The starting design is a helical minibinder of 84 residues, set against a Holliday junction resolvase.

Target sequence: MTHEELCEATARKFVQTFALWEVKGKWENPDVITWNSSGRSTIYEIKMSRSDFLADFKKKCRQAENKKAGCKFYYVCYGDFIKKEDVPENWGLIHYINGKFKIIKYPPSDWELRNEDINRDRDLQGEIIMLVNFILCNKYYNQQRYCFNKRYKR

Starting design: MSRLQKNLQEFLDNARERYEKNPDDKEIAFEFYALLIVMKMLTKGDPELAAVRAEVLEDLKRVGAILEKKYGDDPMFQKIKSLL

Predicted complex (target, then binder):
């Protein structure tokens, strides 16, 4: 299974309203981003190896003060090489094993975030640009890297 | 006004100005309309974003009516509008 294949599988599994995978943004390129009907977003970062995870973890620590896309964040690994104790407190963890997703750790819930500004560190402009680019230019760039929840097509 | 509210207000103001300086540029108009739809969705339910959301909703009504008259039969306009 390739990184892109797991990105697509993750997007299709966890889409709430709609999702993009392998997104080209202005400042960042999330592996998967989903939005719910209230406009809250979730980022899924796909890891195919532990070395890939450790390299990414170092980069995120150096960039912790920067705004980034997403309200909620998960790591998704192909296997079980990332453990619950490996991920930051505010990140969730999902294992993909034998064609199945298993949530190992949840990020803070909406109730836990309600007493804080959920958009305080969110790069909402970056998310807007991703969506506008999808709408206008998906034919030429990322047109095949999206899905809708079938309930929301009604 | 929060820092996010200020940043989004400035972003909206710049996009609106670009559209209003180029009202007959179809690509700029569709970009602005798509931006307004997305901002409506992404600002929902946040009281700190209520002011910019109110402007987005007013712009959507105004620009939507203009573009319906100019481009109502355009397939791309209908695609963008369908996200409302």
């Amino acid at each position: 299974m390739t990184h892109e294949e797991l990105c697509e599988a993750t997007a299709r599994k966890f889409v709430q309203t709609f999702a993009l995978w392998e997104v080209k943004g202005k400042w960042e390129n999330p592996d998967v981003i989903t939005w719910n009907s209230s406009g809250r977003s979730t980022i899924y970062e796909i890891k195919m190896s532990r070395s890939d995870f450790l390299a990414d973890f170092k980069k995120k620590c150096r960039q912790a003060e920067n705004k980034k896309a997403g309200c909620k964040f998960y790591y998704v690994c192909y296997g079980d090489f990332i453990k619950k104790e490996d991920v930051p407190e505010n990140w969730g963890l999902i294992h993909y094993i034998n064609g199945k997703f298993k949530i190992i750790k949840y990020p803070p819930s909406d109730w836990e975030l309600r007493n804080e500004d959920i958009n305080r560190d969110r790069d909402l402009q970056g998310e807007i640009i991703m969506l506008v680019n999808f709408i206008l230019c998906n034919k030429y760039y990322n047109q095949q890297r999206y899905c809708f929840n079938k309930r929301y097509k009604r | 006004m929060s820092r996010l509210q200020k940043n989004l207000q400035e972003f909206l103001d710049n996009a609106r100005e670009r559209y209003e300086k180029n009202p007959d540029d179809k690509e700029i108009a569709f970009e602005f309309y798509a931006l307004l739809i997305v901002m409506k969705m992404l600002t929902k339910g946040d009281p700190e974003l209520a002011a910019v959301r109110a402007e987005v909703l007013e712009d959507l009504k105004r620009v939507g009516a203009i573009l319906e008259k100019k481009y109502g039969d355009d397939p791309m306009f209908q695609k963008i509008k369908s996200l409302l």

The binder's second helix lies along a largely hydrophobic target surface, with its Val38 and Leu42 against the target's Ile128 and Leu131. Its first helix reaches target Leu124 and Gln125, its fourth covers target Ile135 and Leu136, and its loop residue Asp46 hydrogen-bonds to target Asn119.

Every structure and outcome here comes from computer prediction, not experiment. All edits are to the binder, and each mutant is built on and compared with the reference, the best design so far.

## Mutant 1

What do R3D in helix 1 and E31M in helix 2 do together?

Result: The pair ranks worse. Arg3 originally grazes target Arg120, and Glu31 rests against target Leu136. Methionine might seem to suit a leucine neighbor, but the mutant cannot be placed reliably, so the cause stays open.

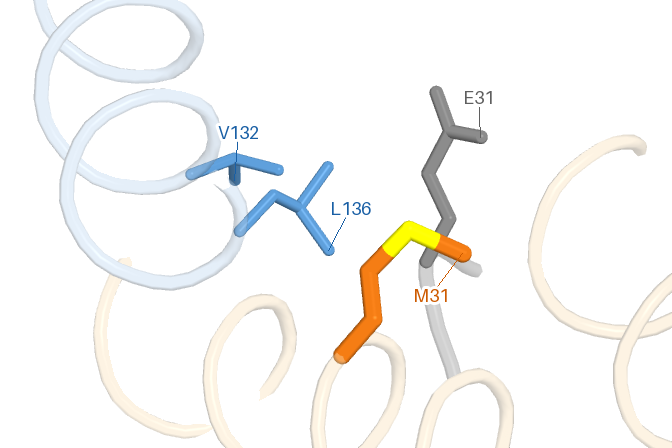
E31M near target Val132 and Leu136, with the old side chain gray, the new one orange and target residues blue. Each close-up shows one of several predicted models, with close polar atoms joined by dashes; the description keeps to bonds found in a majority of the models.

## Mutant 2

How do L42H in helix 2, D46S in the following loop and L83R in helix 4 fare?

Result: The calculation disfavors them. Leu42 normally nestles among target Trp35, Gly39, Leu124, Glu127, Ile128 and Leu131, while Asp46 bonds to target Asn119 and Leu83 meets target Ile135. No dependable arrangement emerges, plausibly because polar side chains replace leucines at hydrophobic sites.

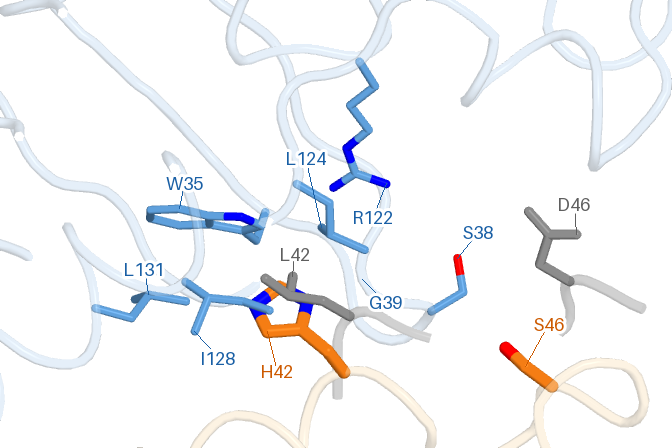
L42H and D46S near target Trp35, Leu124, Ile128 and Leu131.

## Mutant 3

What follows from L4F in helix 1 with the loop edit D46N?

Result: Binding is predicted to strengthen, and this becomes the reference. Phe4 lies against target Asn119 and Leu124 as leucine did, and Asn46 keeps the hydrogen bond to Asn119 without a charge. Binder Leu8 loses contact with Leu124. The contacts do not explain the gain.

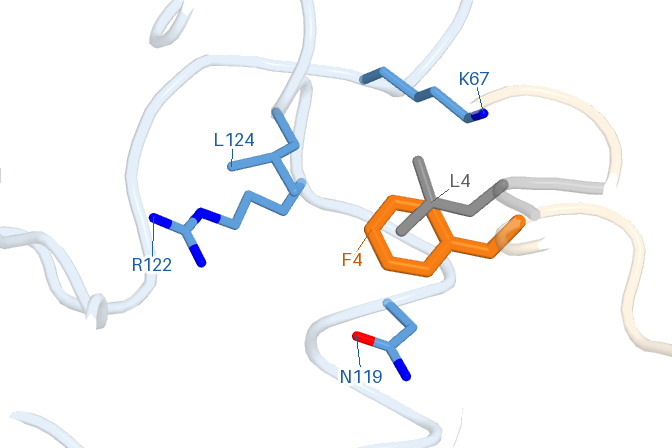
L4F beside target Asn119, Arg122 and Leu124.

## Mutant 4

How does V38L in helix 2 rank alongside M76L in helix 4?

Result: It ranks far worse. Val38 fits against target Ile128, Leu131 and Val132, whereas Met76 only brushes target Ile135 and Leu136. The mutant's placement is uncertain. A longer side chain at 38 may crowd the interface, though M76L could contribute.

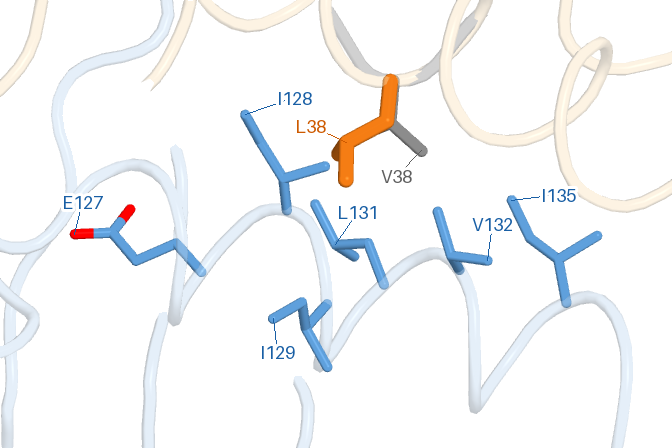
V38L overlaid on the reference pose, near target Ile128, Leu131 and Val132.

## Mutant 5

What happens with A34W in helix 2 and the loop edit E48H?

Result: The calculation strongly disfavors the pair. In the reference, Ala34 sits against target Ile135 and Glu48 hydrogen-bonds to target Asn119. With no trustworthy model of the new complex, one can only suspect that tryptophan is too bulky for the alanine's space.

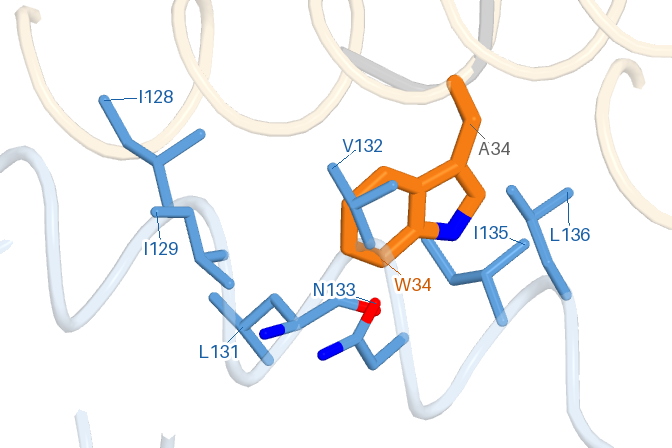
A34W overlaid on the reference pose, near target Val132, Ile135 and Leu136.

## Mutant 6

What does M41Y in helix 2 do alone?

Result: It ranks far better and becomes the reference. Met41 only skims target Gly39 and Leu131. Tyr41 settles against target Trp35 and Gly39 and hydrogen-bonds to the backbone of target Asn36, while binder Ile80 gains contact with target Ile135. The broad ring probably fills space that methionine leaves open.

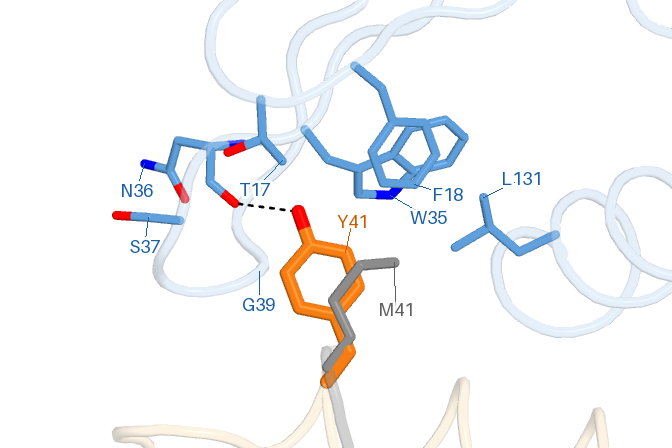
M41Y beside target Trp35, Asn36, Gly39 and Leu131.

## Mutant 7

How do F4I in helix 1 and F30W and V38I in helix 2 fare?

Result: Predicted binding weakens sharply. Ile4 adds target Leu124 to its Asn119 contact, and position 30 remains marginal to target Leu136. Ile38 keeps target Ile128 and Leu131 but trades Val132 for Ile135. Binder Asn46 loses its hydrogen bond, and Ile80 leaves Ile135. Extra bulk at 38 is again a suspect, though not isolated.

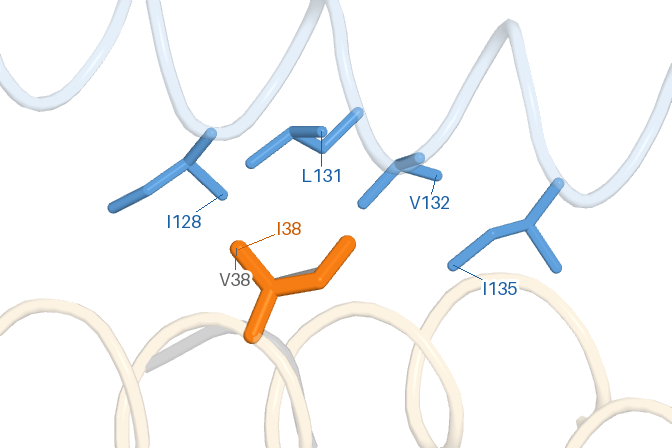
V38I among target Ile128, Leu131, Val132 and Ile135.

## Mutant 8

What comes of pairing F4L with E48H?

Result: The ranking is essentially unchanged, and the reference stays. Leu4 touches target Leu124 as well as Asn119. His48 moves against target Asp117, giving up both a hydrogen bond to Asn119 and a like-charge approach to target Glu116, effects that may cancel. Binder Ala34 and Asn46 also lose contacts. Tolerance of E48H here points toward A34W as the problem in mutant 5.

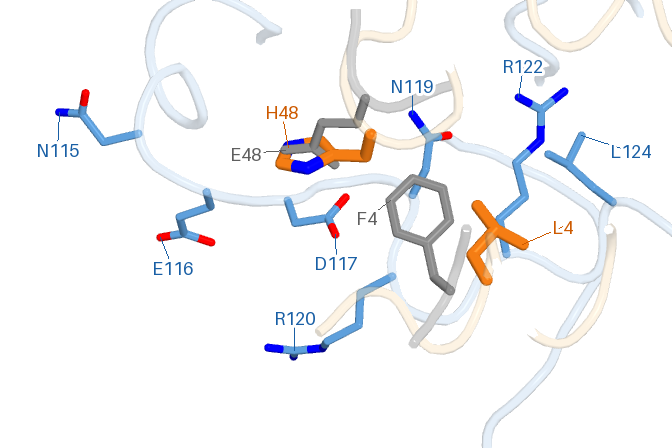
F4L and E48H near target Glu116, Asp117, Asn119 and Leu124.

## Mutant 9

How does the single edit N7S in helix 1 rank?

Result: It ranks worse. Ser7 keeps Asn7's backbone hydrogen bond to target Gln125 and adds one from its side chain, while binder Ile80 loses target Ile135. The local contacts do not account for the decline, and an added hydrogen bond evidently guarantees nothing.

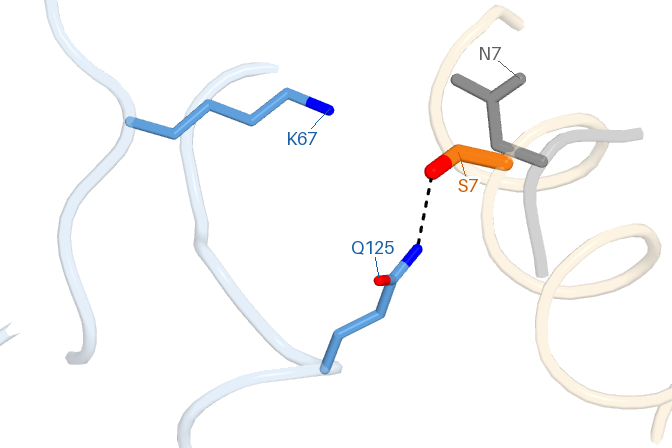
N7S near target Lys67 and Gln125.

## Mutant 10

What is the effect of V38A and Y41F in helix 2 with L83F in helix 4?

Result: The calculation shows no clear preference, so the reference stands. Ala38 retains target Ile128 and Leu131 but loses Val132. Phe41 meets target Trp35 and Leu131, without the bond to Asn36. Phe83 extends from target Ile135 to Phe134 and Arg154. Binder Met76 gains target Leu136, and Asn46 loses its bond. The ring at 41 may matter more than the hydroxyl, although gains elsewhere could mask a loss.

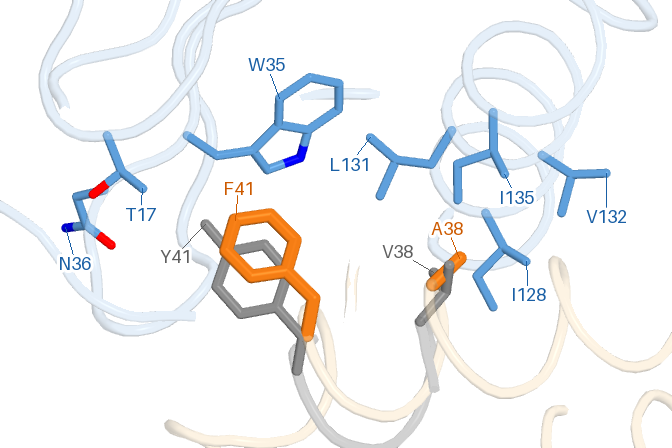
Y41F and V38A near target Trp35, Asn36, Ile128 and Leu131.

## Mutant 11

How do A15S, Y41M and A51S, in helices 1, 2 and 3, fare?

Result: They are heavily disfavored by the calculation. Positions 15 and 51 have no consistent hold on the target before or after. Met41 touches only target Leu131, forfeiting Trp35, Gly39 and Asn36. Binder Leu42 also loses target Gly39, and Arg3 nears the like-charged target Lys67. Given mutant 6, removing the ring is the likeliest cause.

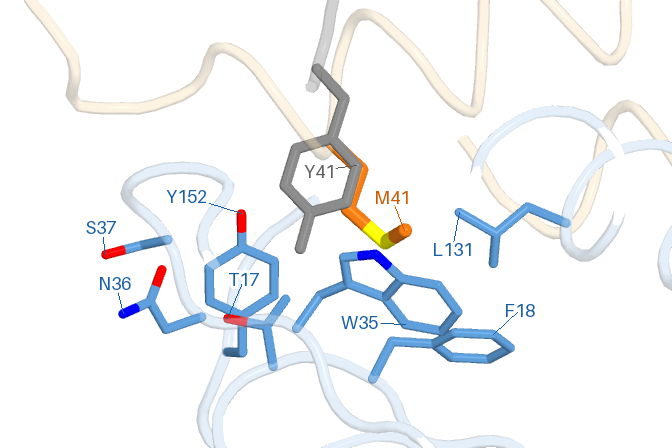
Y41M near target Trp35, Asn36 and Leu131.

## Mutant 12

What happens when F4S, V38T and N46L are combined?

Result: Predicted binding stays about level, and the edits are not kept. Ser4 remains against target Asn119 and bonds to its backbone. Thr38, similar in size to valine, holds target Ile128 and Leu131 but not Val132. Leu46 exchanges the Asn119 bond for contact with target Arg40. Neither Phe4 nor Asn46 appears indispensable.

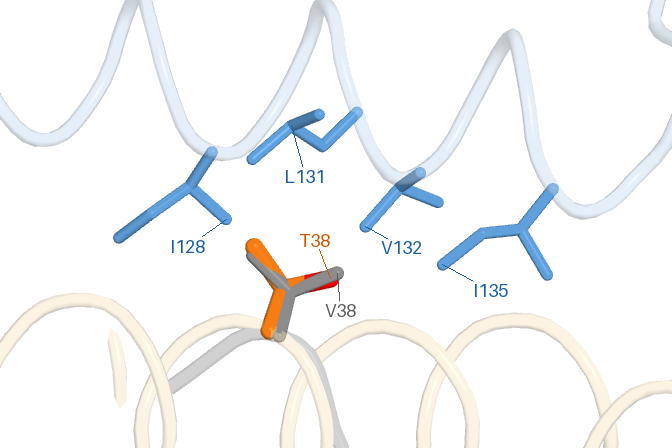
V38T among target Ile128, Leu131, Val132 and Ile135.

## Mutant 13

How does the loop edit D25N rank with L35I in helix 2 and L83Y in helix 4?

Result: The trio ranks better and becomes the reference. Position 25 stays clear of steady contact. Binder Ile35 rests on target Val132, which leucine only grazed, and Tyr83 covers target Phe134 as well as Ile135. Binder Tyr41 gains target Leu131 and Met76 gains Leu136, while Ala34 leaves Ile135. Broader hydrophobic coverage may explain the gain, but no single edit can be credited.

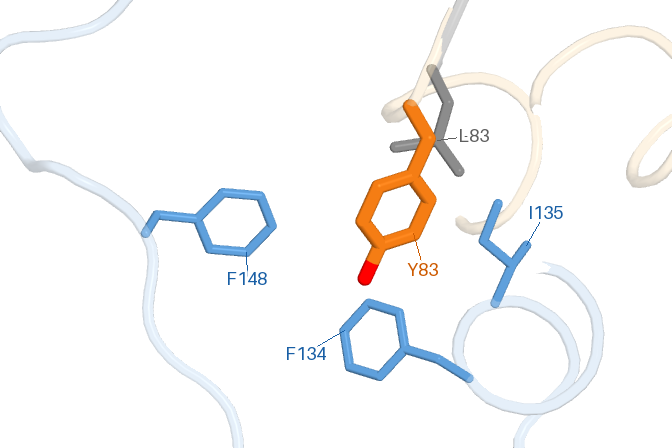
L83Y beside target Phe134, Ile135 and Phe148.

## Mutant 14

What do L8F in helix 1, V38M in helix 2 and the loop edit G45Q do?

Result: They are predicted to weaken binding. The binder shifts, and Met38 swaps target Ile128 and Val132 for Phe18 and Ile135. Phe8 adds target Gly39 to Leu124, and Gln45 engages target Ser37 as well as Ser38. Binder Phe4, Asn7 and Ala34 lose their respective contacts with target Leu124, Gln125 and Leu136. The larger side chains may displace the binder from a better fit.

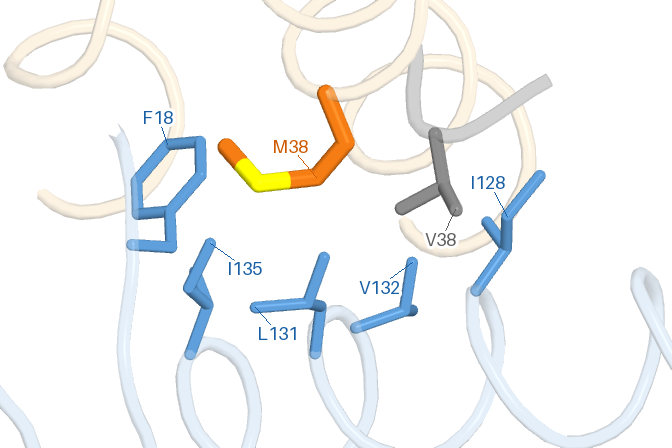
V38M near target Phe18, Ile128, Leu131 and Ile135.

## Mutant 15

How does E48S fare with Y83I?

Result: The pair ranks about the same, leaving the reference in place. Ser48 sheds the repulsion from target Glu116 but also the bond to Asn119. Ile83 covers target Phe134 and Ile135 as tyrosine does, suggesting that a ring is optional here. Binder Lys79 gains contact with target Ile135, while Ile35 loses target Val132.

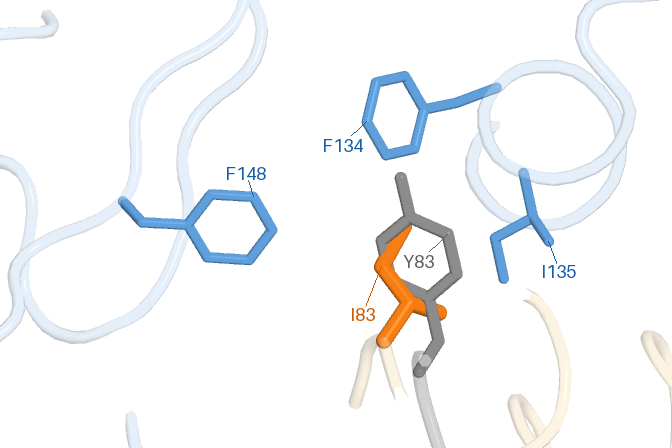
Y83I beside target Phe134, Ile135 and Phe148.

## Mutant 16

What follows from L42Q in helix 2 with I80M in helix 4?

Result: The calculation strongly disfavors them. Of Leu42's many target neighbors, Gln42 keeps only Leu124. Met80 holds target Ile135 but loses Leu136, and binder Tyr41 loses target Leu131. As with histidine earlier, a polar side chain probably suits the hollow around 42 poorly, though neither edit is tested alone.

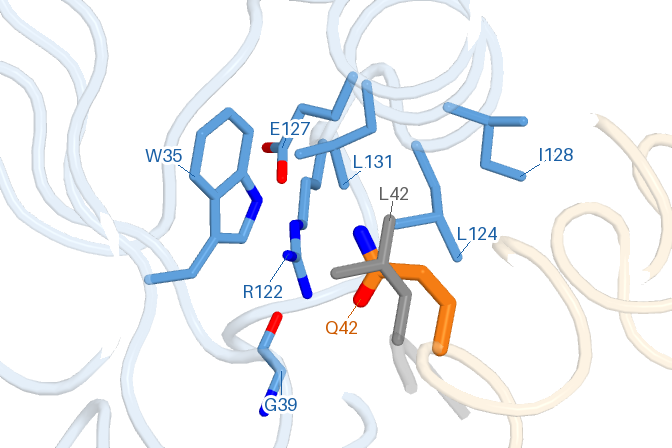
L42Q near target Trp35, Leu124, Ile128 and Leu131.

## The final design and its target

The best design is mutant 13, which carries L4F, D25N, L35I, M41Y, D46N and L83Y. It ranks far better than the start, with a confidently predicted interface.

Final design: MSRFQKNLQEFLDNARERYEKNPDNKEIAFEFYAILIVMKYLTKGNPELAAVRAEVLEDLKRVGAILEKKYGDDPMFQKIKSYL

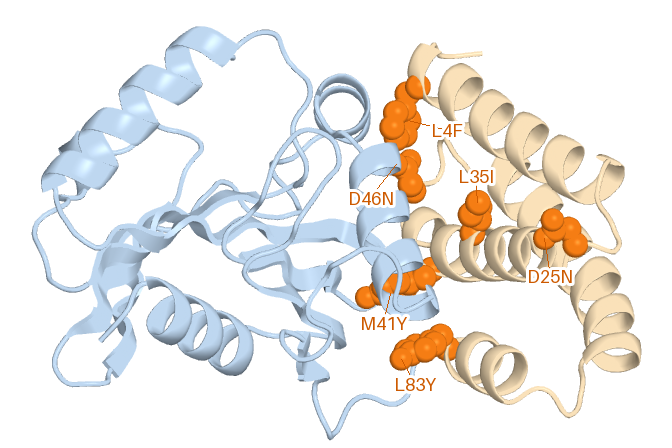
The final complex, with the target pale blue, the binder pale orange and side chains that differ from the start as orange spheres.

The predictions favor a close-fitting hydrophobic face on binder helix 2. The clearest preference is for an aromatic ring at binder position 41 against target Trp35, with tyrosine also bonding to the Asn36 backbone. Leucine at binder 42 suits the hollow formed by target Trp35, Leu124, Ile128 and Leu131. Binder 38 appears to need valine or something no larger, and 34 is best left small. Hydrophobic side chains at binder 35, 80 and 83 cover target Val132 and Phe134 through Leu136, while binder 4, 46 and 48, around target Asn119, accept more variety.

The calculations argue against losing the ring at 41 or replacing Asn7 with serine. Less directly, since these edits come with others, they argue against polar side chains at 42 and added bulk at 34 or 38.